# A minibinder at the phosphate-binding loop of shikimate kinase

A conserved lysine marks this site on bacterial shikimate kinase, at the end of the glycine-rich loop that normally cradles the phosphates of ATP. A helical minibinder of 71 residues is modelled against this loop and its surroundings.

Target sequence: MAAKDNIVLIGMPGAGKSTLGIVLAKIMNYDFVDADLVIQSQCDKTLQKLIDACGPEGFIQVENQILSDIRASKAIIATGGSAVYSDEAMRHLTEIGTVVYLKISYEQLVGRLSDFQERGVVLKGGIGMSLRELYDERLPLYERYAEVTVDVDDLSITAAARKVADALEKGV

Starting binder: TLAEYRYWVNFFLRYMKEKLEYHGVEGGEKIYNDLVSIAEELEPTKDPYLFFDRASEVILNDYPSAVQYWW

In silico complex, binder last:
Amino acid sequence: MAAKDNIVLIGMPGAGKSTLGIVLAKIMNYDFVDADLVIQSQCDKTLQKLIDACGPEGFIQVENQILSDIRASKAIIATGGSAVYSDEAMRHLTEIGTVVYLKISYEQLVGRLSDFQERGVVLKGGIGMSLRELYDERLPLYERYAEVTVDVDDLSITAAARKVADALEKGV
Amino acid sequence: TLAEYRYWVNFFLRYMKEKLEYHGVEGGEKIYNDLVSIAEELEPTKDPYLFFDRASEVILNDYPSAVQYWW
Repeated sequence: MAAKDNIVLIGMPGAGKSTLGIVLAKIMNYDFVDADLVIQSQCDKTLQKLIDACGPEGFIQVENQILSDIRASKAIIATGGSAVYSDEAMRHLTEIGTVVYLKISYEQLVGRLSDFQERGVVLKGGIGMSLRELYDERLPLYERYAEVTVDVDDLSITAAARKVADALEKGV
Repeated sequence: TLAEYRYWVNFFLRYMKEKLEYHGVEGGEKIYNDLVSIAEELEPTKDPYLFFDRASEVILNDYPSAVQYWW
């Protein structure tokens, strides 16, 4: 049985994981699964209510547990930006799919995120991390788990999705 | 085809609504309504990729505070 037939998208908030993921699902004729919505459905809570109930570190533990149990076949699995903090979850996602890092430069990301410090972004350690600090902290984690890295700078969402599809066919 | 356009556009719209609710995005109803208007405008093209690009541009340009939540 081909157990590794999903595509797992990782990357910073604002890199296009969810919207690109839908376009990619259309291109590849795959299903689409959003890990955040799986979490919401299983916990019956919004992100802020989860953080209120168990704190940011508790949220990461819930995310780890739920992502470690995801089952899918021929699906694009979009993850939240914090998924890479959970090694158990990332090992499972690597077993069931090819992990694709949607790489965006810090400069392009800054242009997209005017209100990054708003509630709802899960920060390791909880409080007040600048976008630069978060970017620098997460970049090595994304690169650590990425099996394929695709640079999405200066691309429309459909052009970026086609670039990802092309990279997957070539194995880059 | 029109059926493929409607399927993917409605899938995108439903997904966006759920994601905006998950993150508690202020003004999410207006964002959703703007995307519905774009979907209706572009329906004669039957091109879901044109819709995806136009919708993404609206979000990036007109609602940058929302970008961090689902991009």

Every structure and binding effect here is computed, not measured. Each trial alters the parent, meaning the best design so far, and substitutions always refer to the binder.

## The loop and the adjoining helix

Trial 1 makes W71->F at the binder's C-terminus, where tryptophan touches target G14, G16, T19 and I157 and shares a backbone hydrogen bond with G14. According to the structural model, W71->F increases binding, and this variant becomes the parent. Phenylalanine also reaches target R112, and its backbone bonds to G16 and K17 instead. The smaller ring probably fits the loop more easily.

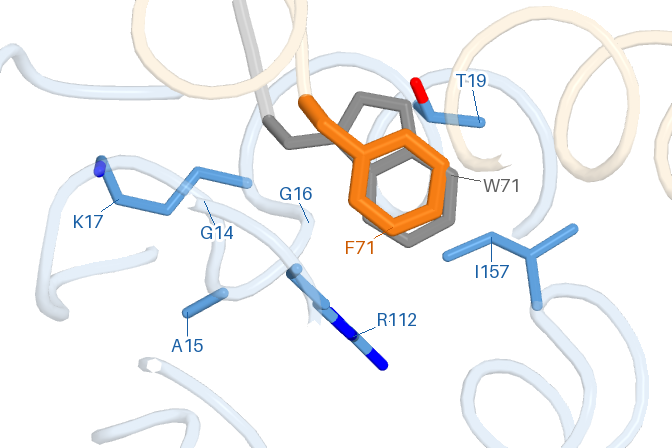
W71->F by target G14, G16, K17 and R112, with the old side chain gray, the new one orange and target residues blue. These views use one predicted model apiece and draw its polar contacts as dashes; the description keeps to bonds found in a majority of the models.

Trial 2, W70->L, replaces a ring that rests on target S18, T19 and I22 and hydrogen-bonds to T19. No effect on affinity is expected, and the parent stays. Leucine only grazes target S18 and T19, so the ring's contacts may be dispensable.

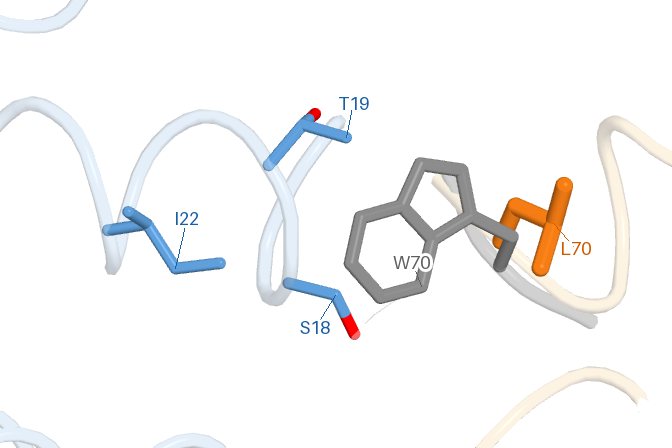
W70->L beside target S18, T19 and I22.

Trial 3, W8->F, alters a first-helix residue lying against target I22, A25 and K26. Where this substitution is made, predicted affinity falls steeply. Phenylalanine keeps target I22 and K26 but misses A25, suggesting that this surface needs the broader ring.

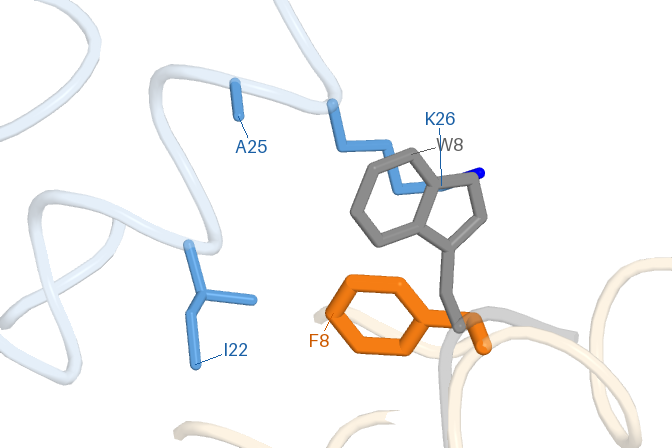
W8->F beside target I22, A25 and K26.

## The flanks of the loop

Trial 4, Q68->D, changes a fourth-helix glutamine that touches target L113 and F116. The variant is predicted to underperform the parent. Aspartate merely brushes target P13 and L113, and is probably too short and too charged for this nonpolar patch.

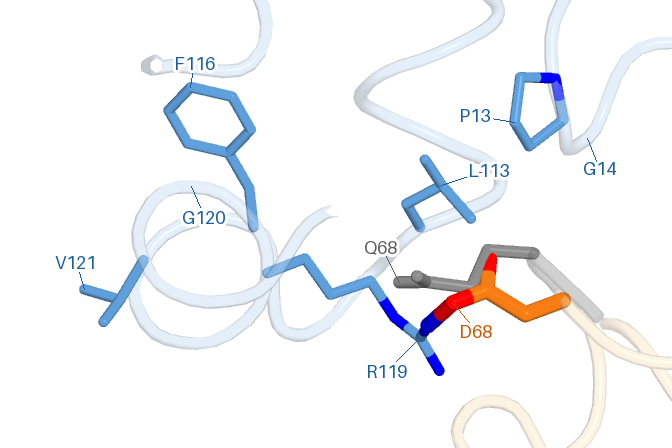
Q68->D near target P13, L113 and F116.

Trial 5 makes D53->Q in the third helix, where aspartate hydrogen-bonds to the backbone of target I157 and T158 and to the T158 side chain. In the model, binding decreases. Glutamine loses these bonds and only skims target S156, I157 and T158. A short carboxylate likely suits the exposed amides at the start of this target helix.

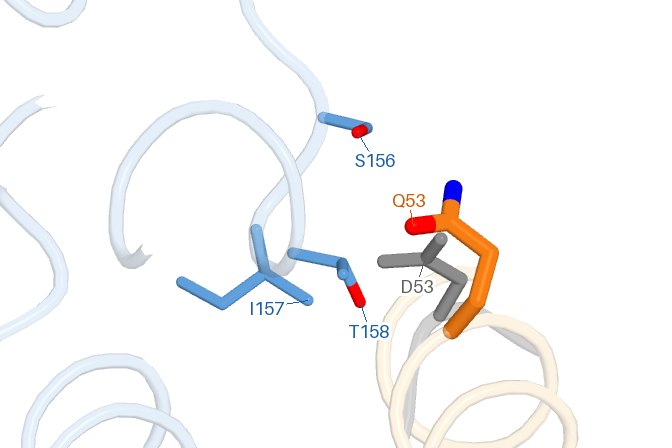
D53->Q beside target S156, I157 and T158.

## The central surface and its edges

Trial 6 pairs Y22->M with F71->Y. Binder Y22, in the first helix, contacts target D36, Q40, T46 and L47, with a backbone bond to L47, while binder F71 occupies the glycine-rich loop. The expected effect on affinity is negligible, so neither is kept. Methionine retains much of the packing without that bond, and the new tyrosine preserves the loop bonds. Both appear tolerable, although opposing effects could cancel.

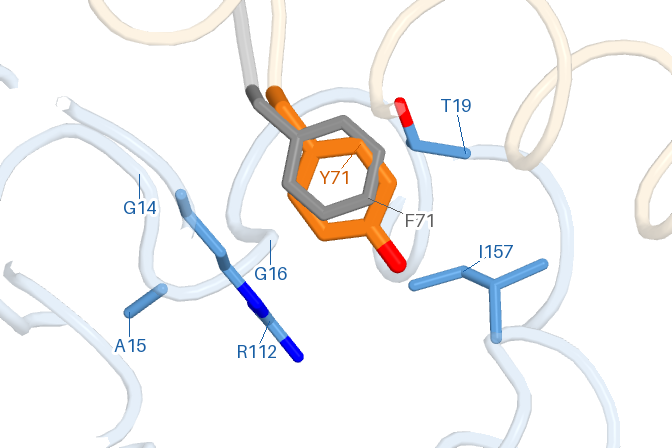
F71->Y among target A15, G16, T19, R112 and I157.

Trial 7 combines F11->L and Y15->V in the first helix. The phenylalanine touches target I22 and F32; the tyrosine touches target F32, D34 and L37 and bonds to the F32 backbone. With both substitutions, computed affinity climbs, and the pair is carried forward. Leucine makes little contact, while valine sits on target I22 and F32. Less bulk may let the helix settle better, but neither change can be credited alone.

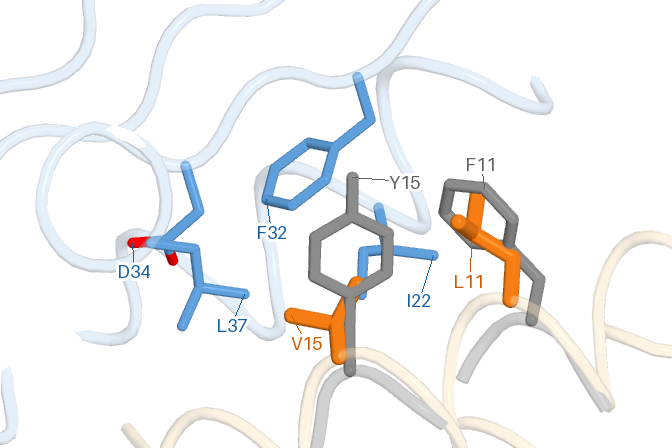
F11->L and Y15->V beside target I22, F32, D34 and L37.

Trial 8, E18->T, shortens a first-helix residue resting on target L37. This binder is predicted to trail the parent. Threonine still touches that leucine, so the contacts do not explain the loss.

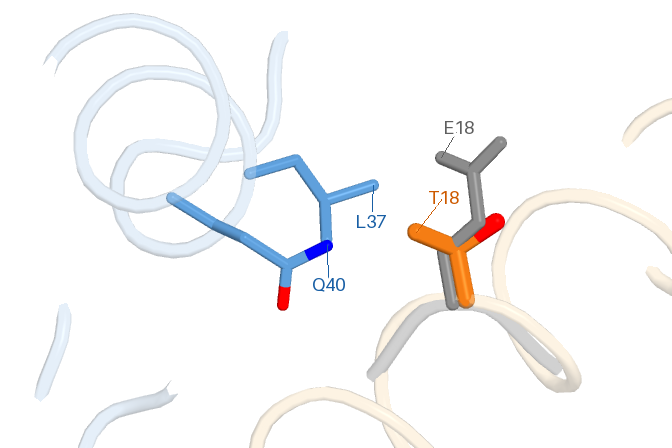
E18->T near target L37 and Q40.

Trial 9 joins F52->V to F71->L. Binder F52, in the third helix, covers target I22, V23, K26 and T158, while binder F71 bonds to the loop. The model shows a large decrease in binding. Valine loses target I22 and K26, and leucine loses the backbone bonds to target G16 and K17. Either change could be responsible.

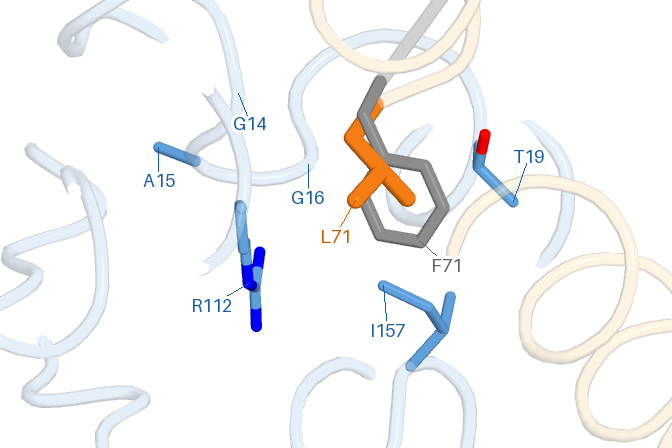
F71->L by target G14, G16, R112 and I157.

Trial 10, H23->E, replaces a first-helix histidine in faint contact with target D36 and L47. The predicted effect on affinity is detrimental. Glutamate gains a salt bridge to target R119, but binder K19 loses its bridge to target D36, and binder Y22 its bond to target L47. The new pairing seems to cost more than it supplies.

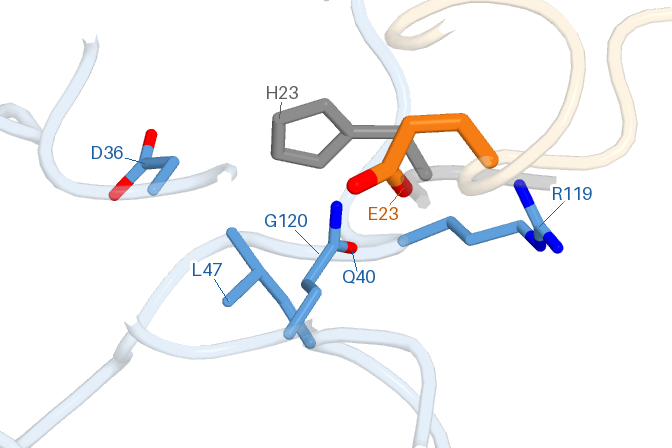
H23->E near target D36, L47 and R119.

Trial 11, Y22->E, removes the ring spanning target D36, Q40, T46 and L47. Here modelled affinity slips. Glutamate touches only target Q40, so lost packing and backbone bonding, perhaps with repulsion from target D36, are plausible causes.

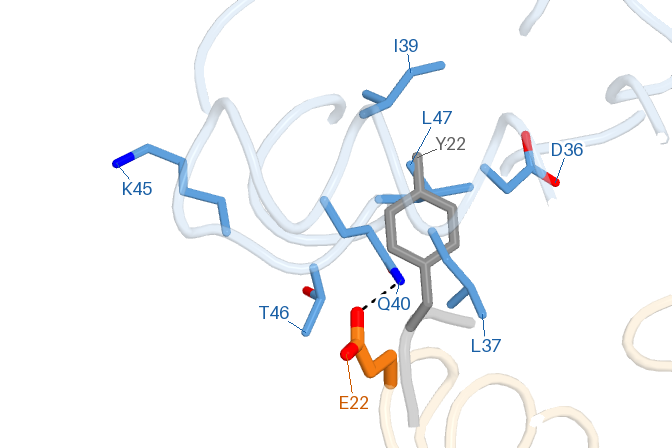
Y22->E near target D36, Q40, T46 and L47.

Trial 12 makes F12->R and Y49->V. Binder F12, in the first helix, meets target T19 and I22; binder Y49, in the third, meets target V23, K26, I27 and T158. The variant is predicted to fall far short of the parent. Arginine hydrogen-bonds to target S18 and T19, while valine scarcely reaches T158. Burying a charge and shedding aromatic packing may both contribute.

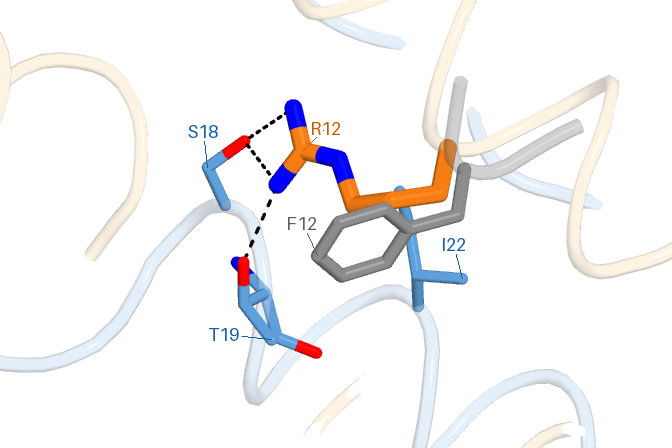
F12->R beside target S18, T19 and I22.

## The binder's termini and first helix

Trial 13, T1->G, changes a residue with no lasting target contact. According to the model, binding increases, and this variant becomes the parent. Glycine makes no lasting contact either, although binder E4 gains a salt bridge to target K26. The benefit is presumably indirect, and its cause is uncertain.

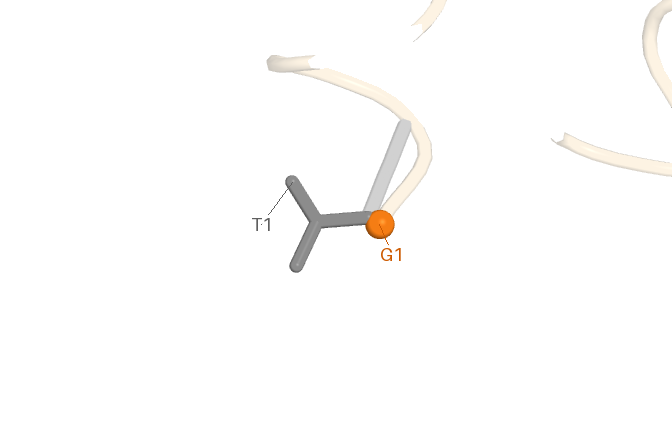
T1->G, with no target residue close enough to draw.

Trial 14 couples F12->D with Y22->P, replacing one ring on target T19 and I22 and another on the patch around target L47. The expected effect is severely detrimental. Aspartate hydrogen-bonds to target T19, and proline has no stable contact. Charge beside nonpolar target I22 and a proline-distorted helix are both possible reasons.

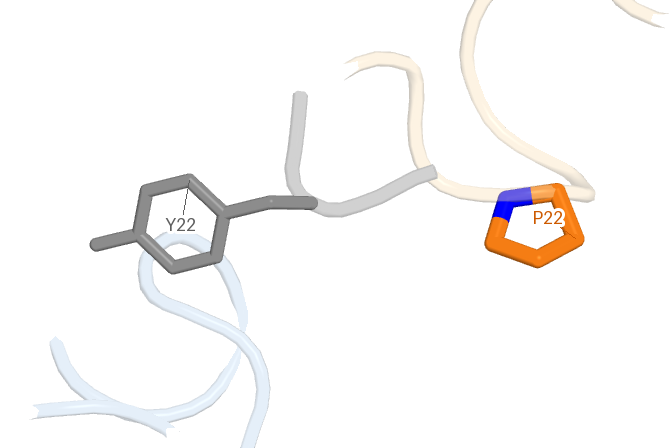
Y22->P, with the old binder laid onto the new pose and no target residue near enough to show.

Trial 15, F12->V, changes only the ring on target T19 and I22. With valine there, predicted affinity drops. Contact with target I22 survives but T19 is lost, suggesting that nonpolar character needs sufficient reach as well.

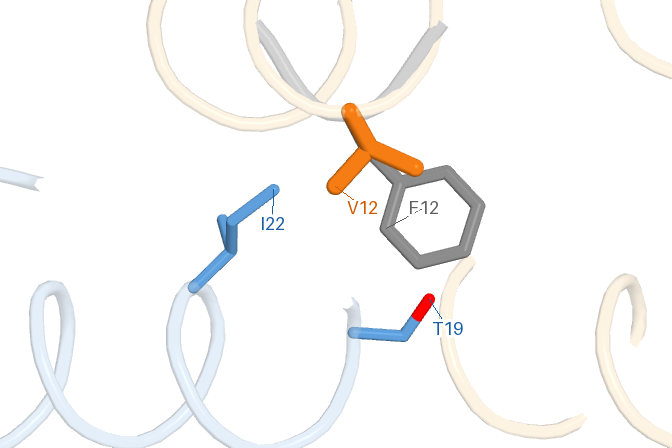
F12->V beside target T19 and I22.

Trial 16 combines E4->K and F71->Q, replacing the salt-bridge partner of target K26 and the ring in the loop. This binder is predicted to match the parent, which is retained. Lysine makes no steady contact, and glutamine touches target G14 and T19 without the backbone bonds. The contacts do not explain this tolerance, which suggests that neither the bridge nor those bonds are essential.

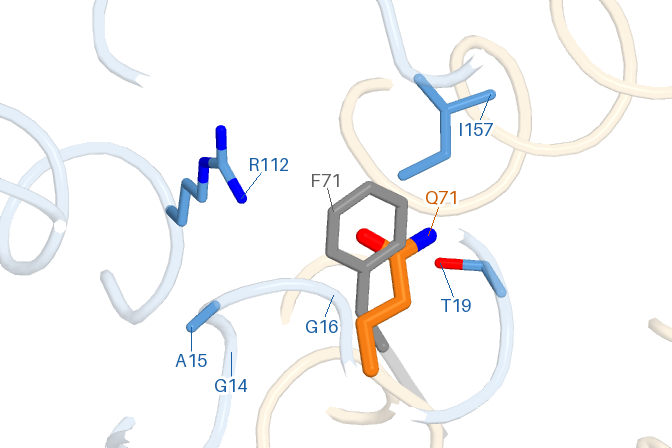
F71->Q among target G14, G16, T19, R112 and I157.

Trial 17 pairs Y22->Q with F71->P, at residues whose backbones bond to target L47 and to target G16 and K17, respectively. In the model, binding decreases sharply. All these bonds vanish: glutamine touches target L47 and hydrogen-bonds to Q40, while proline touches only target S18. Weakening both regions together probably accounts for the loss.

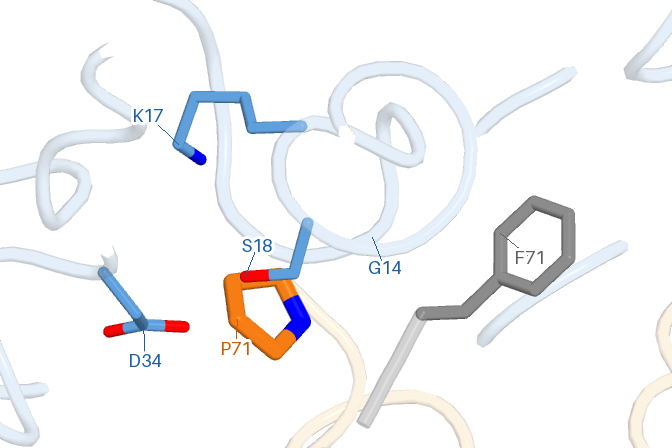
F71->P near target G14, K17, S18 and D34, with the old binder laid onto the new pose.

## The whole interface

The best design comes from trial 13 and carries T1->G, F11->L, Y15->V and W71->F. It is predicted to bind far better than the start, with a confidently modelled interface.

Final binder: GLAEYRYWVNLFLRVMKEKLEYHGVEGGEKIYNDLVSIAEELEPTKDPYLFFDRASEVILNDYPSAVQYWF

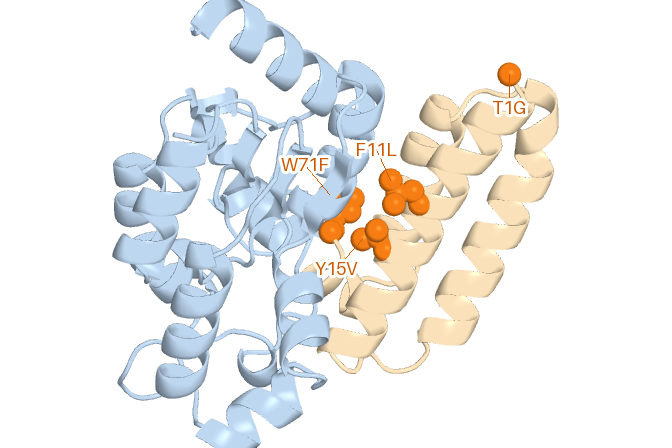
The final complex, with the target pale blue, the binder pale orange and side chains that differ from the start as orange spheres.

The predictions favor large aromatics against the target helix running through T19 and K26: tryptophan at binder position 8, phenylalanine at 12 and, judging only from paired substitutions, rings at 49 and 52. Beside target F32, they prefer smaller nonpolar residues at binder 11 and 15, taken together. At binder 71, phenylalanine is favored over tryptophan, with tyrosine and glutamine tolerated in the combinations tried.

Around this core, they favor binder D53 for bonding to target T158, binder Q68 against target F116, and tyrosine or possibly methionine at binder 22 near target L47. Binder G1 and E18 are preferred for less clear reasons. The changes to avoid are shrinking the main aromatic contacts, placing acidic residues at binder 22, 23 or 68 and, on paired evidence alone, introducing charge at 12 or proline at 22 or 71.